# Reading a minibinder interface on a YHS domain protein

The starting design was a helical minibinder of 93 residues, set against a YHS domain-containing protein from Actinomycetes. All structures and binding outcomes here were computed, with no laboratory measurements behind them.

Target sequence: MAHEHNHDHGHEHAHGGHSHTPAAAPGEELAQCPVMPGSMAVKAEAEAAGLVREYEGTTYYLCCDACAPMFDADPAQYVGA

Starting binder: SSELEKIIKEFEKEADKVESKEAKKFNMAVAKYLKIVAKKPDKKGLDVLKELAKALEKHIKKASKEDRKKLKKLLKLLKKFAKEVEKEVKKAQ

Co-folded model of the target and the binder:
């Protein structure tokens, strides 16, 4: 039952099981979404999806396309809190 | 109103069944917003609900076969919610 020497699992990587949204791989920067503060946006993905907003000189990254109309209707509600 | 709350509960239940992570995240965000609108129904909230329905239609178009029926049900609930909000807005004139 020699499990471990099929090291070329190709797919394991298993371990701690904690799958942190590891979208934070090197080169991927995260920002907290102002509309849903418990959610992080990957900046590059937000840029590609048109989910970036500028308001009063600050750039905000939105975590999903539901947040865009919410933010656009009242940005001040989400940024100054 | 209790009708708005009934719709929100059904919406949350259906959103939990969505398999695509991206679509589930979208609809969970929608559900949180429905709760905000239910506390203070107004024209601004109604306009946002309309935009959310448009975005949900995009999710339906790209959905797997399995999720498509679930997302169509969510769209129906969202539109029903918006109609109830519209009634409340007209009443509070």
């Amino acid at each position: 039952m020699a499990h471990e020497h099929n090291h070329d699992h190709g797919h394991e990587h298993a371990h701690g099981g904690h799958s942190h949204t590891p979208a934070a791989a090197p080169g991927e920067e995260l920002a907290q979404c102002p509309v849903m503060p418990g959610s992080m946006a990957v900046k590059a993905e937000a840029e590609a999806a048109g989910l970036v907003r500028e308001y009063e000189g600050t750039t905000y990254y939105l975590c999903c396309d539901a947040c865009a109309p919410m933010f656009d209707a009242d940005p001040a509600q989400y940024v100054g809190a | 109103s209790s009708e708005l709350e009934k719709i929100i509960k059904e919406f949350e239940k259906e959103a939990d069944k969505v398999e695509s992570k991206e679509a589930k995240k979208f609809n969970m965000a929608v559900a949180k917003y429905l709760k905000i609108v239910a506390k203070k129904p107004d024209k601004k909230g109604l306009d946002v609900l309309k935009e959310l329905a448009k975005a949900l239609e995009k999710h339906i178009k790209k959905a797997s076969k399995e999720d498509r029926k679930k997302l169509k049900k969510l769209l129906k609930l969202l539109k029903k919610f918006a109609k109830e909000v519209e009634k409340e807005v007209k009443k509070a004139q």

The binder faced the target with its second and third helices. From helix 2, K25 lay against target C63, F26 against D65 and A66, A29 against M36, and Y33 against M70. From helix 3, K44 met target A73, while V48, E51 and L52 gathered around P69, with V48 also reaching M70 and L52 reaching A66 and M70. Binder H59 hydrogen-bonded to target D65.

Each round altered the current lead, meaning the best design so far, and was judged against it. All changes refer to binder residues.

## Round 1: Y33L

The Y33L substitution reduced predicted affinity for the target. On helix 2, the tyrosine had rested against target M70, and with leucine the binder could no longer be placed with confidence. Methionine often pairs well with aromatic rings, so a shorter, branched side chain may have been a poor replacement despite being hydrophobic.

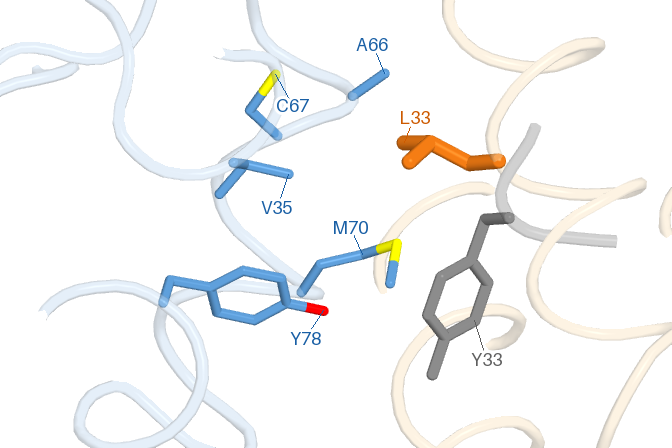
Y33L near target M70 and Y78, with the old side chain in gray, the new one in orange and target residues in blue. Each close-up shows one of several predicted models, with close polar atoms joined by dashes; some don't hold up in repeat predictions, and the text doesn't count them.

## Round 2: F26Y

The F26Y variant was predicted to bind less strongly. F26, also on helix 2, had covered target D65 and A66, whereas the tyrosine variant had no dependable docking position. The only addition was a hydroxyl, which may have been hard to accommodate without a hydrogen-bonding partner.

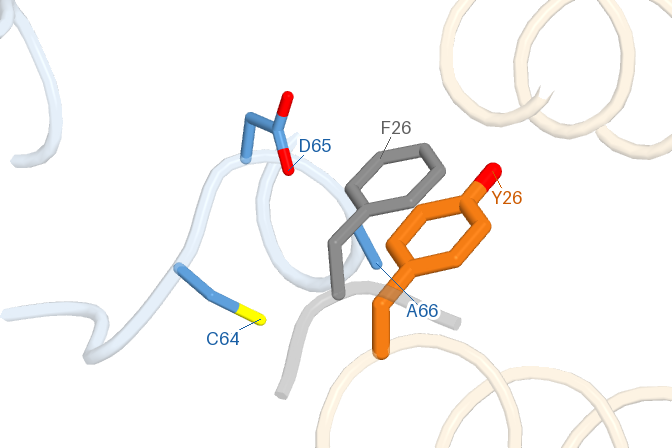
F26Y beside target C64, D65 and A66.

## Round 3: F26V/L52Q

The F26V/L52Q change badly hurt predicted binding, and the placement became uncertain. Valine removed the ring over target D65 and A66, while glutamine put a polar amide on helix 3 where leucine had met target A66, P69 and M70. Both plausibly weakened the nonpolar contact, but this round could not separate their effects.

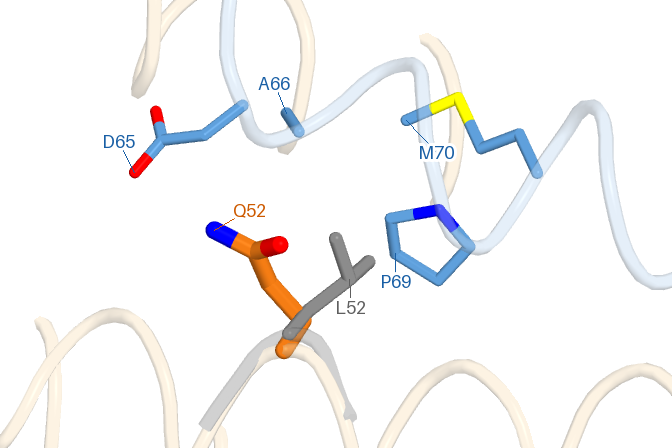
L52Q laid onto the earlier pose, with target D65, A66, P69 and M70.

## Round 4: Y33E

With Y33E applied to the binder, predicted binding went down. The model no longer settled on a reliable complex. Glutamate offered a charge in place of the ring that had touched target M70, presumably a poor match for that greasy side chain.

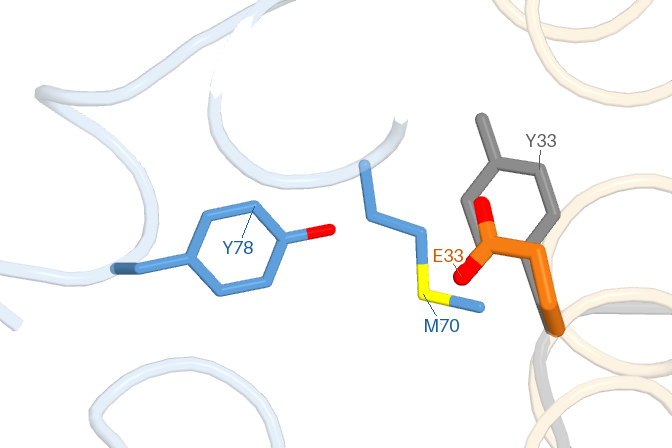
Y33E laid onto the earlier pose, near target M70 and Y78.

## Round 5: F26W

For variant F26W, predicted affinity was similar to the current lead's. The pose shifted, and tryptophan contacted target M36, A66 and M70 instead of D65 and A66. Binder E22 gained a hydrogen bond to target S39 and binder V30 reached M70, but V48 lost M70 and L52 lost A66.

The larger ring apparently traded one set of contacts for another, which also suggested that bulk alone did not explain the tyrosine result. The starting design remained the lead.

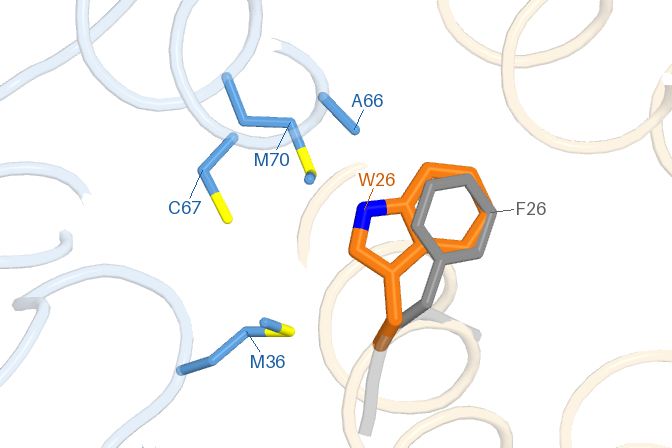
F26W with the old binder laid onto the new pose, among target M36, A66, C67 and M70.

## Round 6: K25F

The K25F substitution was roughly neutral for predicted affinity and was not kept. The pose moved again, with this helix 2 position touching target G38 instead of C63. Binder A29 picked up target V35 and M70, and binder K32 reached Y78, while the F26–A66, K44–A73 and V48–M70 contacts disappeared. A positive charge at position 25 therefore seemed dispensable.

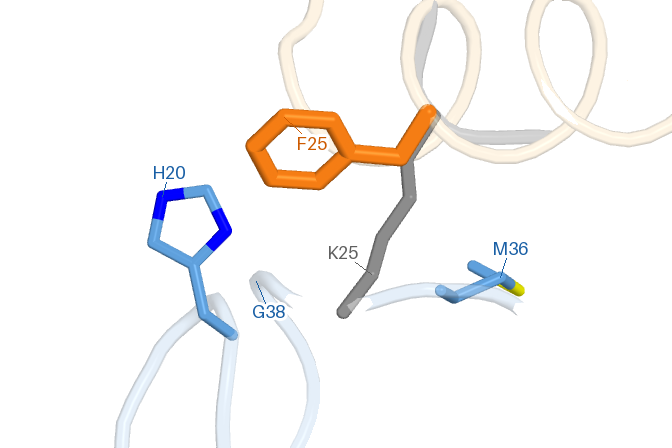
K25F with the old binder laid onto the new pose, near target H20, M36 and G38.

## Round 7: L52K

The L52K variant was expected to bind far less strongly. Leucine had sat against target A66, P69 and M70, and lysine left the binding position unresolved. Burying a charge against these nonpolar residues would mean stripping away its water with little in return, a likely reason for the drop.

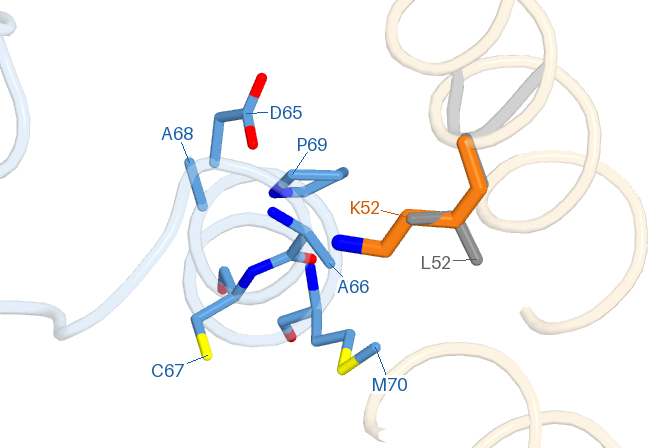
L52K laid onto the earlier pose, beside target A66, P69 and M70.

## Round 8: I36Q

The I36Q change greatly helped predicted binding. Isoleucine at this helix 2 position had made no consistent contact, whereas glutamine hydrogen-bonded to target Q77. Its longer reach and amide tip, which can both donate and accept hydrogen bonds, apparently suited this polar partner. I36Q became the current lead.

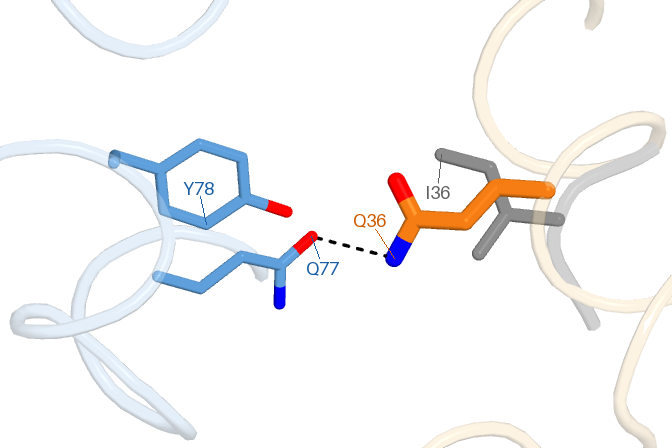
I36Q next to target Q77 and Y78.

## Round 9: A55L

When A55L was applied, predicted binding went up. The small alanine on helix 3 had only grazed target D65, but leucine reached the ring of target P69. Binder L52 gave up its own contact with P69, and binder Q36 gained a hydrogen bond to target Y78. The larger nonpolar side chain probably filled spare space, although the new bond may also have contributed. A55L was carried forward with I36Q.

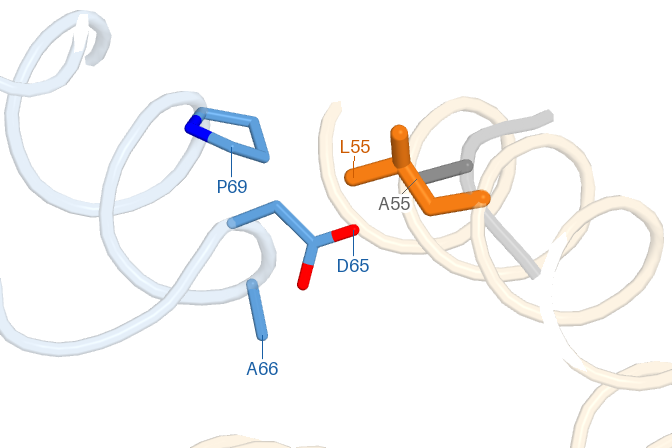
A55L beside target D65, A66 and P69.

## Round 10: F26L

Variant F26L had lower predicted affinity than the current lead. Leucine kept the contact with target A66 but lost D65, and binder L55 now touched A66 as well, without making up the difference. A broad ring seemed to cover this surface better, so F26 stayed.

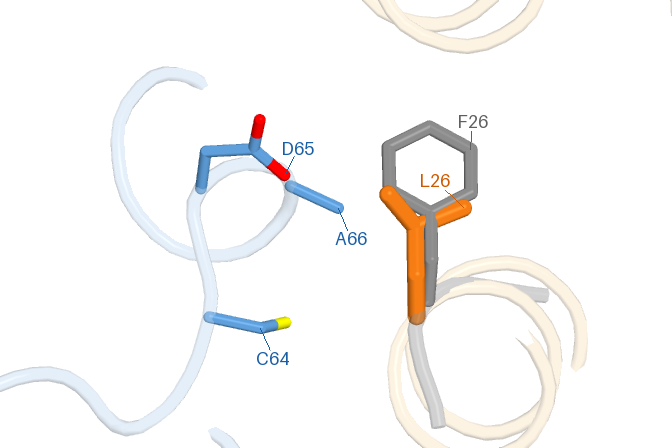
F26L near target C64, D65 and A66.

## Round 11: K40R/E66T

The K40R/E66T substitutions enhanced predicted affinity. Binder position 40 lay in a loop and position 66 on helix 4, and neither held a persistent target contact before or after. The hydrogen bond from binder Q36 to target Y78 was actually lost. The contacts did not explain the gain, and neither change could be credited alone. Both joined the lead.

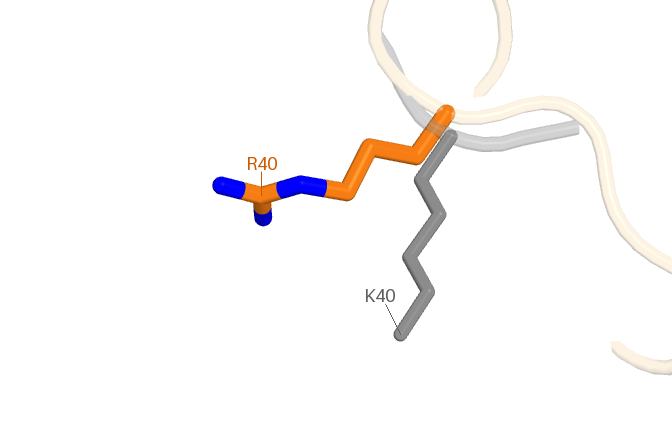
K40R, with no target residue close enough to be drawn.

## Round 12: L52N

The L52N variant was predicted to bind much more weakly. In the current lead, L52 touched target A66 and M70, and with asparagine no trustworthy pose emerged. Asparagine is close to leucine in size but polar, and it also favors helices less. Together with the lysine result, this pointed to a need for a hydrophobic side chain here.

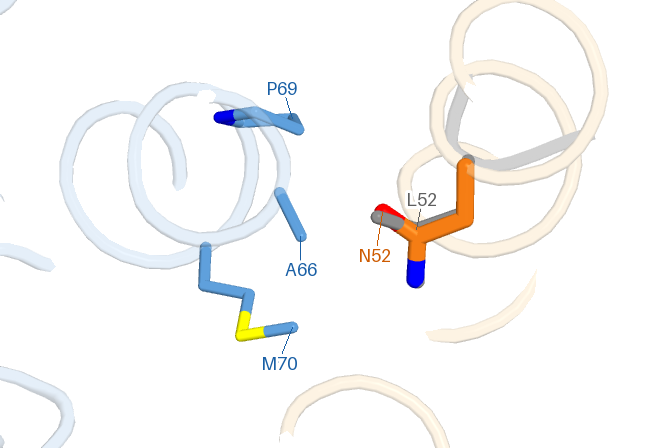
L52N laid onto the earlier pose, with target A66, P69 and M70.

## Round 13: Y33F

The Y33F change was about neutral for predicted binding, and the lead kept its tyrosine. Phenylalanine preserved the contact with target M70. Binder M28 gained target M36, and binder Q36 both touched and hydrogen-bonded to target Y78. Meanwhile, binder K32 lost its hydrogen bond to the target V35 backbone, K44 its salt bridge with target D74, and L52 its contact with M70.

Set beside leucine and glutamate, this suggested that the ring at position 33 mattered more than the hydroxyl.

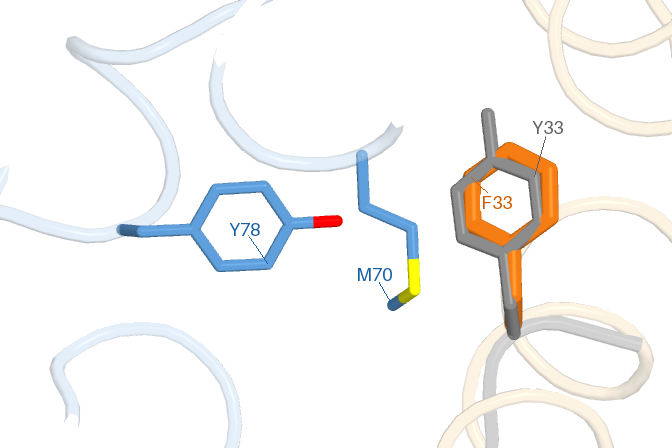
Y33F near target M70 and Y78.

## Round 14: K32N

With K32N in the binder, predicted binding fell sharply, and the docking became unreliable. From helix 2, lysine had lain along target M36 and hydrogen-bonded to the backbone of V35. Asparagine was probably too short to provide both the hydrocarbon stem and the distant hydrogen-bond donor that this target loop accommodated.

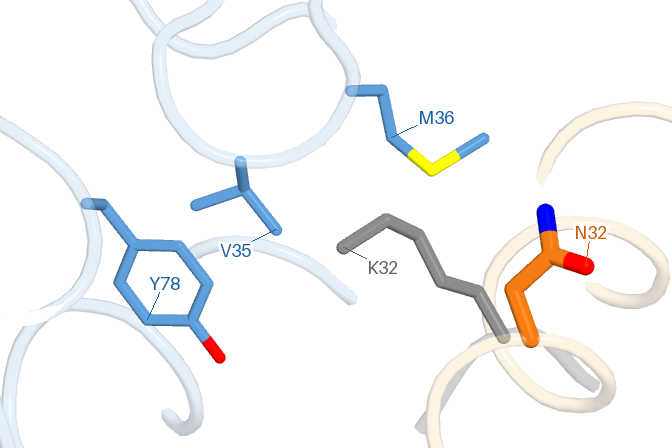
K32N laid onto the earlier pose, near target V35, M36 and Y78.

## Round 15: K25E

Predicted affinity for variant K25E was lower than for the current lead. Lysine had touched target C63 and C64, while glutamate retained only C64. Since uncharged phenylalanine had been tolerated earlier, the cost may have come from reduced nonpolar surface or from adding a negative charge near an acidic target.

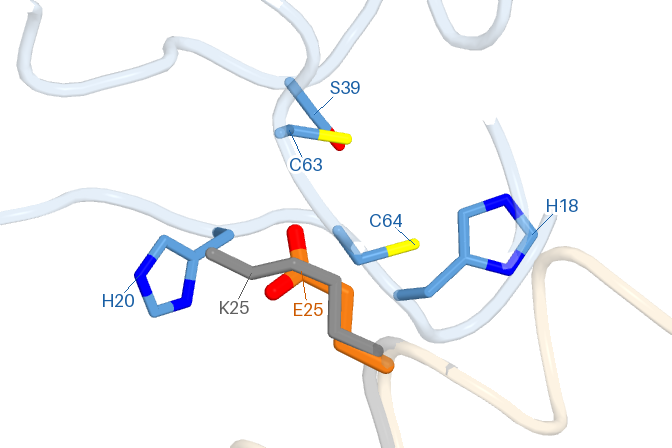
K25E with the old binder laid onto the new pose, near target H18, H20, S39, C63 and C64.

## Round 16: Q36N/K44R

The Q36N/K44R substitutions greatly reduced predicted affinity and left the pose in doubt. Binder Q36 had bonded to target Q77, while binder K44 had touched target A73 and formed a salt bridge with D74. Both changes looked conservative, but the shorter asparagine may have fallen short of Q77, or arginine's broader tip may have fitted poorly. Either or both could have been responsible.

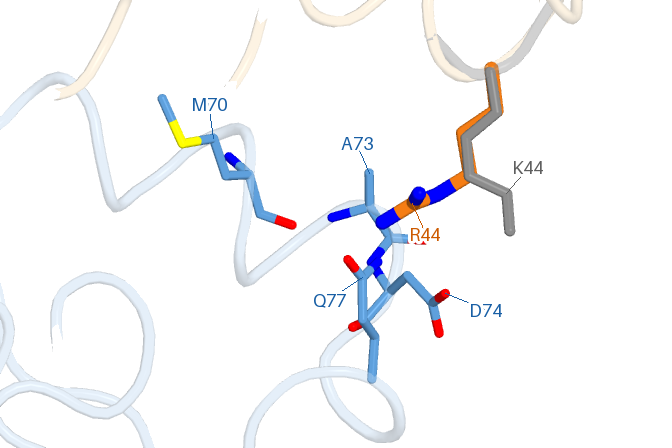
K44R laid onto the earlier pose, with target M70, A73, D74 and Q77.

## Round 17: V30A/K44L

The V30A/K44L variant was expected to bind far less strongly, with no convincing placement on the target. V30 on helix 2 had only brushed target A66 and M70. Leucine at position 44 could not form the salt bridge to target D74, a tempting explanation, but Y33F had lost that bridge at little net cost, and the effect of shrinking V30 was never isolated.

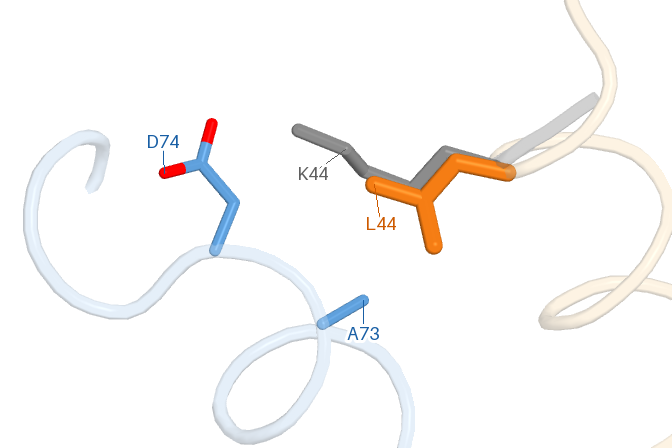
K44L laid onto the earlier pose, beside target A73 and D74.

## The resulting design

The best design was the lead from round 11, carrying I36Q/K40R/A55L/E66T. It was predicted to bind far better than the start, and its interface was modelled with confidence.

Final binder: SSELEKIIKEFEKEADKVESKEAKKFNMAVAKYLKQVAKRPDKKGLDVLKELAKLLEKHIKKASKTDRKKLKKLLKLLKKFAKEVEKEVKKAQ

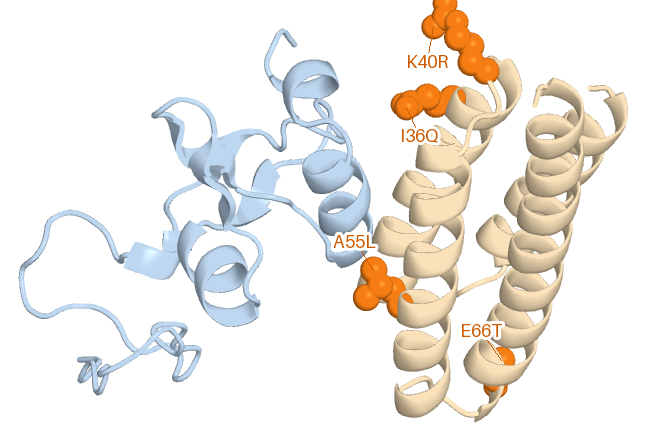
The whole final complex, with the target in pale blue, the binder in pale orange and side chains that differ from the start as orange spheres.

## What this target wants from a binder

The predictions favored nonpolar cover over target A66, P69 and M70. That meant leucine at binder positions 52 and 55, alongside V48, and aromatic rings at 26 and 33. Phenylalanine or tryptophan served at 26, and tyrosine or phenylalanine at 33.

Around that patch, they favored long polar side chains: binder Q36 reaching target Q77, and binder K32 lying along target M36 to bond with the V35 backbone. Binder K44 paired with target D74 and binder H59 with D65, although K44 was only changed alongside other residues and H59 was never varied. R40 and T66 helped as a pair, for reasons the contacts left open.

The predictions disfavored polar or charged residues at binder position 52, leucine or glutamate at 33, tyrosine or leucine at 26, asparagine at 32 and glutamate at 25. They also argued against judging a change by its new contacts alone, since several variants gained some, lost others and came out level.